Researcher: The target is a PE PGRS family protein from Mycobacterium.

Target sequence: MAVNPGGNVYVTNFGSGTVSVINPATNTVTGSPITIGNGPSGVAVSPVTGLVFVTNFDSNTVSVIDPNTNTVTGSIPVGTGAYGVAVNPGGNIYVTNQFSNTVSVIDPATNTVTGSPIPVGLDPTGVAVNPVTGVVYVTNSLDDTVSVITGEPARSVCSAAI

Starting binder: DEVNFGGSMTVYRHEGRTVLTFSAKAFKGMSDDEIRARLQEIAGDYIDDETIEEVFLMIRRWLNQ

Modelled complex:
């Protein structure tokens, strides 16, 4: 489940291969579920663009949903068993590939994987980003370890003074 | 360049990124000062002090569960 601040709520439906959209003002489902991919699991929303990224565990892809149309506008191949997804605001998107034991990095400017998959521990599932530092934390469920990934390239966020 | 410190932590570089993998259980029984010193010894050349503190707090939290 992921929330676009001030916008819709997106809920993955693993068994049906869809995403439901909930209007937070009415707490009601808006329209028909979005057909997406096999085994939608993780969902994250960019707070900068509102784009929605959904991991499809069984399809090994990440779907991109345009929040203005609630339609799929992209499908990004990643590693095997795409499970967790996290967005660094103003930076990259990070996807855990549970059965590849890697993390894929998606460049939001192109919606494509950048660089080679990053090796981590066994069965990575959880992923989170510190939005201040850009440091990425990955939980490796099988070997009970955490991977910490640094070096997020600085991304120009053209905006008013902070 | 992967470095293994007694099986408690590995550190390597991947396309300009540092990747540090650790198990909190490897730090069981250590005092706070011992954990921080161990992290600085192992990872201090690879990650900054603010990240070391975040990792330390994660280890503390994990060990207290």

Modeller: All structures and effects on binding here come from computed models of the complex, not from measurements.

Researcher: The first step changes threonine 18 to isoleucine, in the binder's third strand. What happens?

Modeller: It is predicted to be neutral, so the starting design stays. Either residue pairs its backbone with target Thr150. Isoleucine adds packing there, while binder Leu20 loses contact with target Val148.

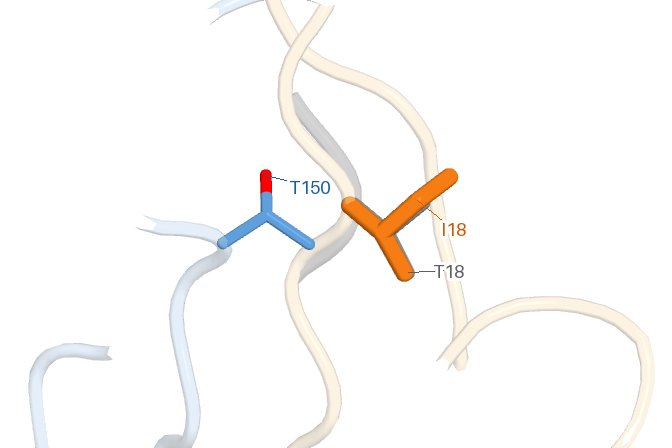
Threonine 18 to isoleucine, with the old side chain gray, the new one orange and target Thr150 blue. The close-ups each come from a single predicted structure, whose polar contacts are dashed; the discussion ignores those that don't recur across predictions.

Researcher: What about arginine 17 to glutamine in that strand, with isoleucine 47 to lysine in a loop?

Modeller: The pair is predicted to be harmful and is dropped. Glutamine loses arginine's hydrogen bond to target Tyr94 and salt bridge to Glu152, and lysine gives up a glancing contact with target Thr150. Either mutation could be responsible.

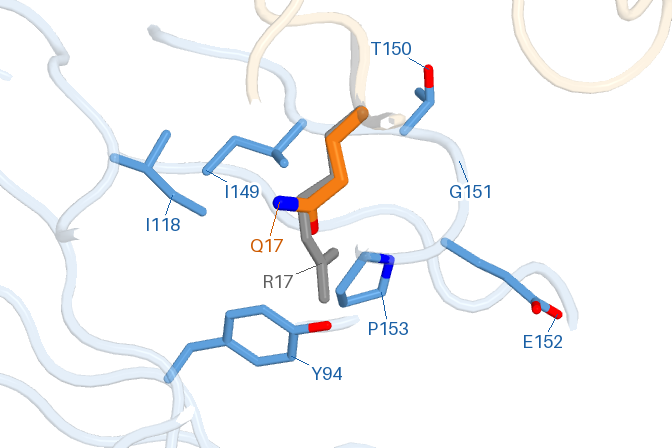
Arginine 17 to glutamine, near target Tyr94, Ile149 and Glu152.

Researcher: And isoleucine 42 to valine, in the first helix?

Modeller: This is a better predicted binder and becomes the best design so far. Neither side chain keeps contact with the target, but binder Val55 now meets target Val148. The smaller residue may let the helices settle differently.

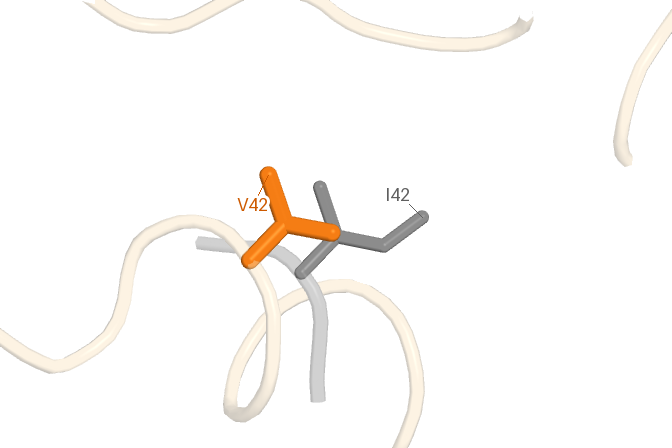
Isoleucine 42 to valine, with no target residue close enough to draw.

Researcher: Next come tyrosine 12 to aspartate, phenylalanine 22 to alanine and glutamate 50 to methionine.

Modeller: The modelled interaction gets weaker, so none is kept. In the second strand, aspartate loses tyrosine's packing and hydrogen bond with target Pro119. In the third, alanine retains only the backbone pairing with target Val146. Methionine, in the second helix, just grazes target Thr133. The lost packing may add up.

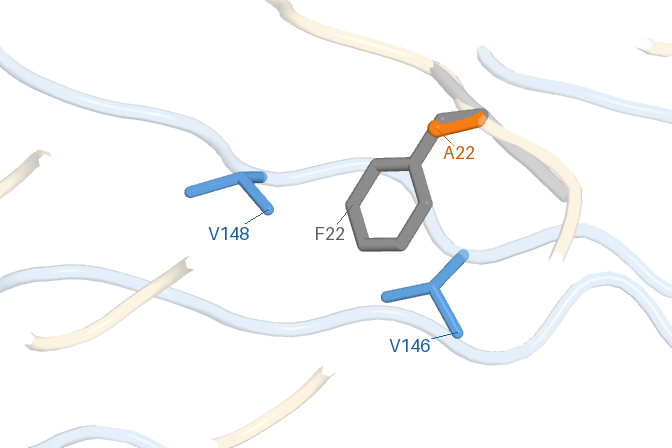
Phenylalanine 22 to alanine, beside target Val146 and Val148.

Researcher: What does phenylalanine 22 to valine do alone?

Modeller: It is predicted to be harmless, though it is not adopted. The ring's contact with target Val146 disappears while the backbone hydrogen bond survives, suggesting that the ring is dispensable.

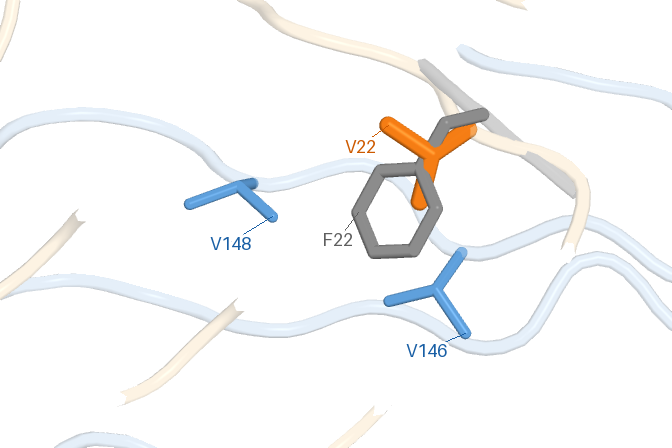
Phenylalanine 22 to valine, beside target Val146 and Val148.

Researcher: And tyrosine 12 to lysine?

Modeller: Predicted binding is about the same, and tyrosine stays. Lysine only brushes target Pro119 and loses the hydrogen bond to its backbone. New contacts, including a hydrogen bond from binder Ser23 to target Asp144, may compensate.

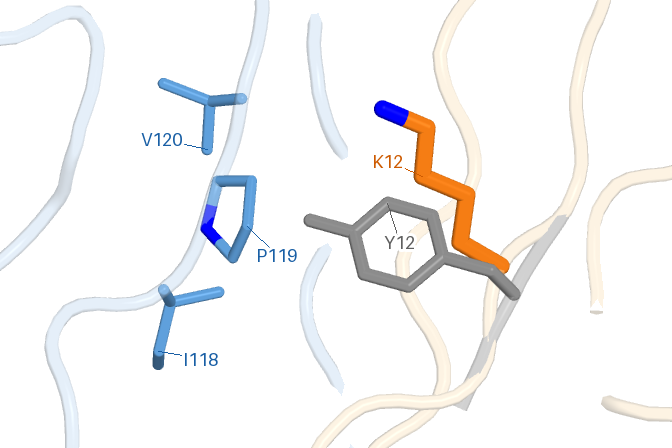
Tyrosine 12 to lysine, near target Ile118, Pro119 and Val120.

Researcher: How about aspartate 45 to methionine in the first helix, with glutamate 54 to glutamine in the second?

Modeller: That design is predicted to bind more weakly and is set aside. Binder Glu54 hydrogen-bonds to target Asn130 and Tyr137, whereas glutamine hardly reaches them. Position 45 has no lasting target contact, so losing the charged acceptor is the likelier cause, though it is not isolated.

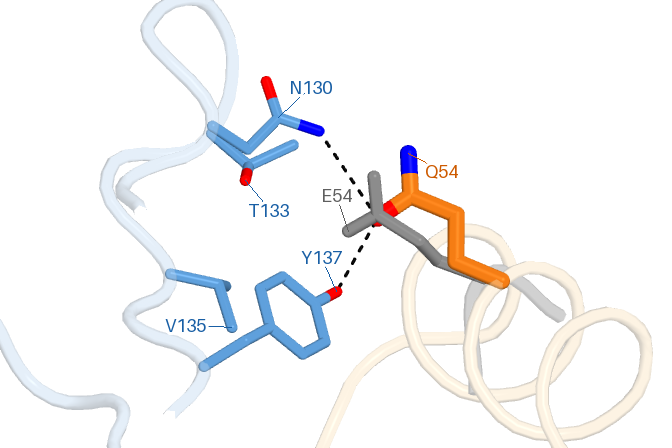
Glutamate 54 to glutamine, facing target Asn130 and Tyr137.

Researcher: What if glutamate 54 to leucine comes with two loop mutations, aspartate 1 to phenylalanine and lysine 25 to leucine?

Modeller: Together they are predicted to be deleterious and are discarded. The Leu54 side chain cannot hydrogen-bond to target Asn130 or Tyr137, which again suggests a need for glutamate. Binder position 25 also loses a faint contact with target Asp144, while position 1 stays off the interface.

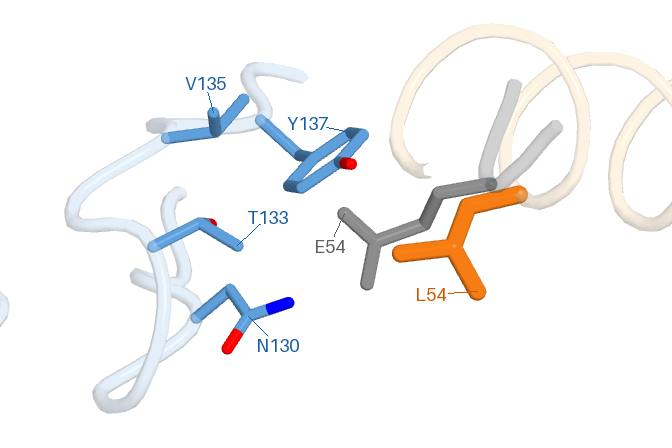
Glutamate 54 to leucine, facing target Asn130 and Tyr137.

Researcher: Then arginine 17 to methionine, with threonine 51 to isoleucine in the second helix?

Modeller: This step is predicted to be neutral and is not carried forward. Methionine loses arginine's hydrogen bonds but lies against target Ile118, Ile149 and Pro153. Isoleucine keeps target Val135 and reaches Thr150. Nonpolar contact may offset the polar losses.

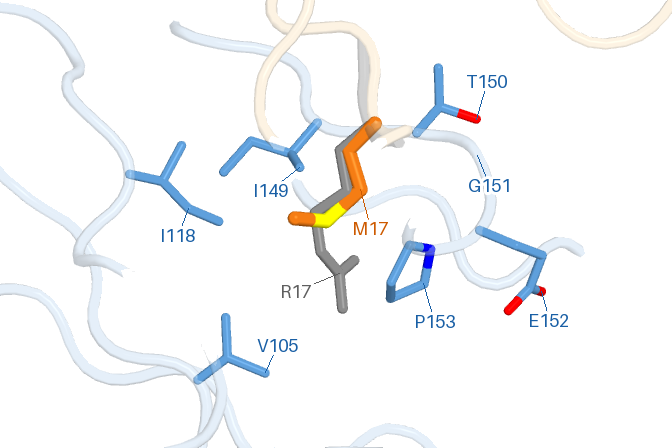
Arginine 17 to methionine, among target Ile118, Ile149 and Pro153.

Researcher: What of glutamate 15 to tyrosine and aspartate 48 to threonine in loops, plus valine 55 to leucine in the second helix?

Modeller: The result is a far poorer predicted binder and is dropped. Tyrosine loses glutamate's hydrogen bonds to target Ser116. Leucine adds contact with target Tyr137, though its bulk could disturb the helix's fit, and position 48 stays off the target. Their effects cannot be separated.

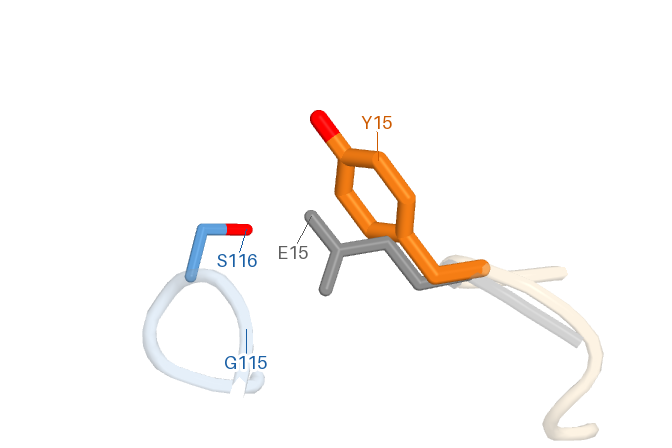
Glutamate 15 to tyrosine, beside target Gly115 and Ser116.

Researcher: And isoleucine 47 to histidine by itself?

Modeller: The modelled interaction gets much weaker, so isoleucine remains. Histidine gains a hydrogen bond to target Thr150, while binder Arg17 and Thr18 each lose one to that residue. It may compete with the strand or unsettle the binder's fold, but the contacts do not fully explain so large a loss.

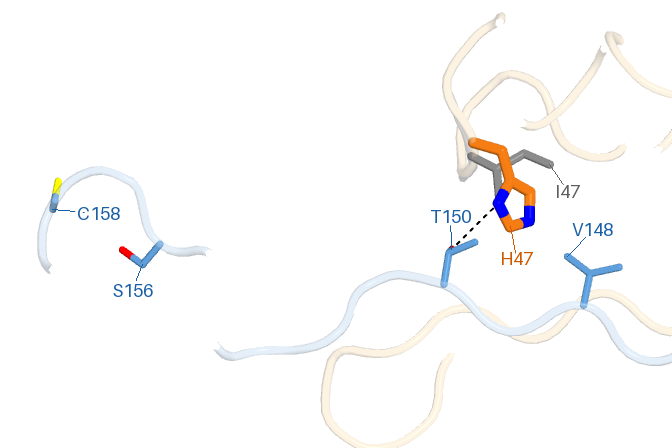
Isoleucine 47 to histidine, near target Val148 and Thr150.

Researcher: Next, tyrosine 12 to phenylalanine with threonine 18 to valine?

Modeller: The pair is predicted to be beneficial, and both join Val42 in the best design so far. Each removes a hydroxyl while preserving shape. Phenylalanine still rests on target Pro119, and valine keeps the backbone pairing with target Thr150. Binder Glu54 also gains a hydrogen bond to target Thr133. Less polar surfaces may be easier to bury, but neither mutation earns the credit alone.

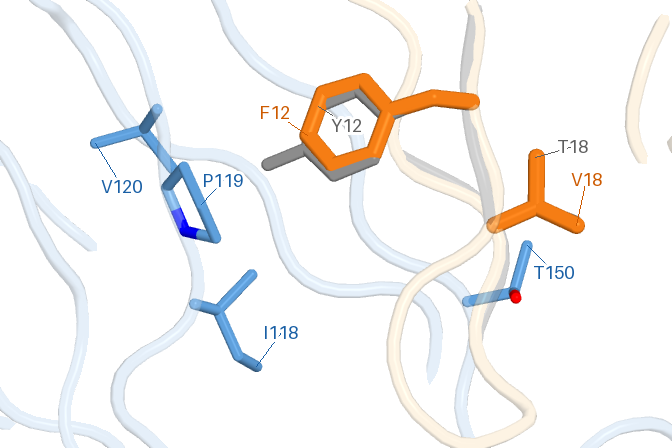
Threonine 18 to valine and tyrosine 12 to phenylalanine, with target Thr150 and Pro119.

Researcher: What about threonine 21 to tryptophan in the third strand, with isoleucine 47 to leucine?

Modeller: Predicted binding hardly changes, and neither is kept. Tryptophan trades a hydrogen bond to target Ser147 for one to Thr145 and reaches Gly121. Leucine makes fuller contact with target Thr150, without evident benefit.

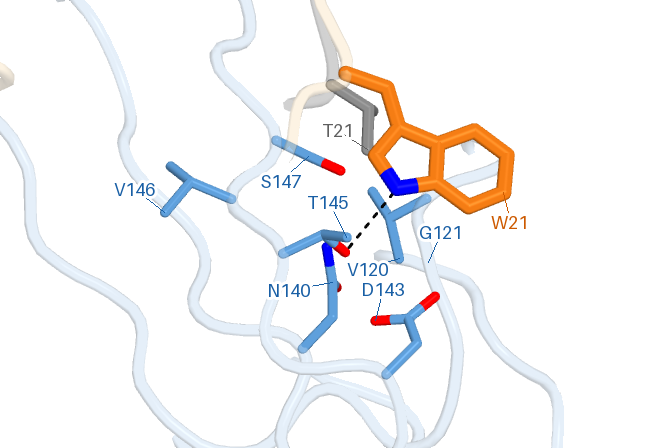
Threonine 21 to tryptophan, near target Gly121, Thr145 and Ser147.

Researcher: And phenylalanine 12 to methionine?

Modeller: The mutation is predicted to be neutral, so phenylalanine stays. Methionine covers target Pro119 too, suggesting that a flexible nonpolar chain can stand in for the ring.

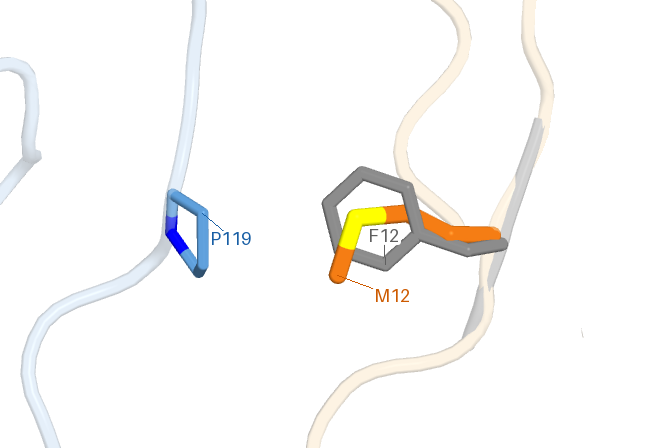
Phenylalanine 12 to methionine, beside target Pro119.

Researcher: How do glycine 16 to histidine, in a loop, and threonine 21 to phenylalanine fare?

Modeller: They are predicted to be harmless but are not adopted. Histidine only skims target Gly151. Phenylalanine loses the hydrogen bond to target Ser147 and gains contact with Gly121, perhaps an even trade.

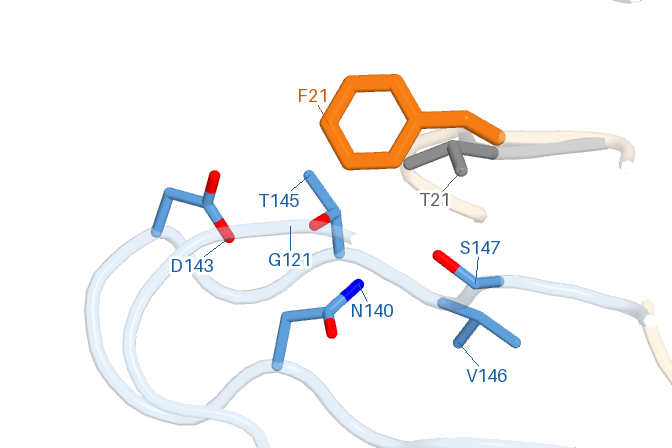
Threonine 21 to phenylalanine, near target Gly121, Thr145 and Ser147.

Researcher: Now arginine 17 to tyrosine, threonine 21 to leucine and alanine 24 to proline?

Modeller: This design is predicted to bind more tightly and becomes the best design so far. Tyrosine hydrogen-bonds to target Asn92 instead of Tyr94, and spreads across Tyr94, Ile118, Ile149, Glu152 and Pro153. A ring with a polar tip plausibly suits that largely nonpolar patch. Leucine keeps contact with target Thr145, and proline, in the loop after the strand, newly meets target Val146. Any of the three may contribute.

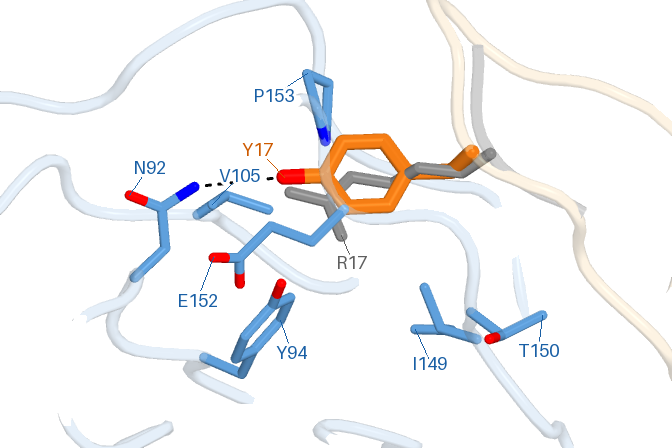
Arginine 17 to tyrosine, among target Asn92, Tyr94, Ile149 and Pro153.

Researcher: What about valine 19 to glutamate in the third strand, with glutamate 54 to glutamine?

Modeller: The pair is predicted to be very harmful and is rejected. Binder Val19 sits against target Ile149, whereas glutamate makes only marginal contacts, probably because charge suits that nonpolar spot poorly. Glutamine loses the hydrogen bonds to target Asn130, Thr133 and Tyr137, so separate parts of the interface suffer together.

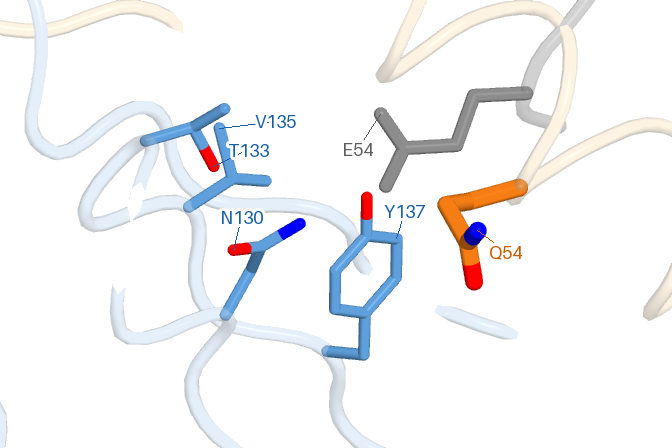
Glutamate 54 to glutamine, facing target Asn130, Thr133 and Tyr137.

Researcher: And glycine 16 to threonine?

Modeller: The modelled interaction is about as strong, and glycine stays. Threonine merely brushes target Thr150 and Gly151, consistent with a position at the rim of the interface.

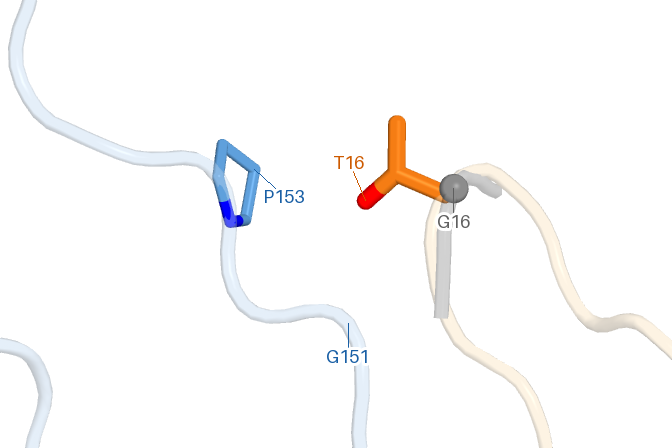
Glycine 16 to threonine, near target Gly151 and Pro153.

Researcher: Which design is best overall?

Modeller: The one carrying Phe12, Tyr17, Val18, Leu21, Pro24 and Val42. It is a far better predicted binder than the start, with a confidently modelled interface.

Final sequence: DEVNFGGSMTVFRHEGYVVLLFSPKAFKGMSDDEIRARLQEVAGDYIDDETIEEVFLMIRRWLNQ

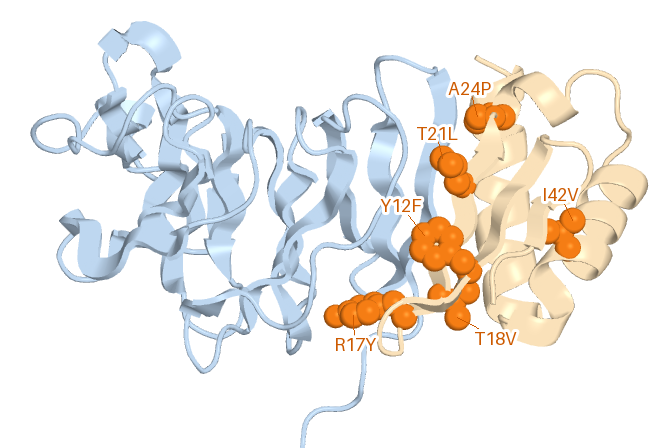
The final complex, with the target pale blue, the binder pale orange and the changed side chains as orange spheres.

Researcher: So what does this target want from a binder?

Modeller: The predictions favor a strand whose backbone at positions 18, 20 and 22 pairs with target Thr150, Val148 and Val146. Around it, they favor nonpolar Val19 against target Ile149, a broad side chain such as tyrosine at 17, and His14 and Glu15 hydrogen-bonding to the target's Ser116 loop. On the second helix, they favor glutamate at 54 facing target Asn130, Thr133 and Tyr137, with nonpolar Val55 and Met58 alongside. Binder positions 12, 16 and 21 accept varied side chains.

They argue against histidine at 47 and, less certainly because those mutations came in groups, against charge at 19 or replacing Glu15 or Glu54.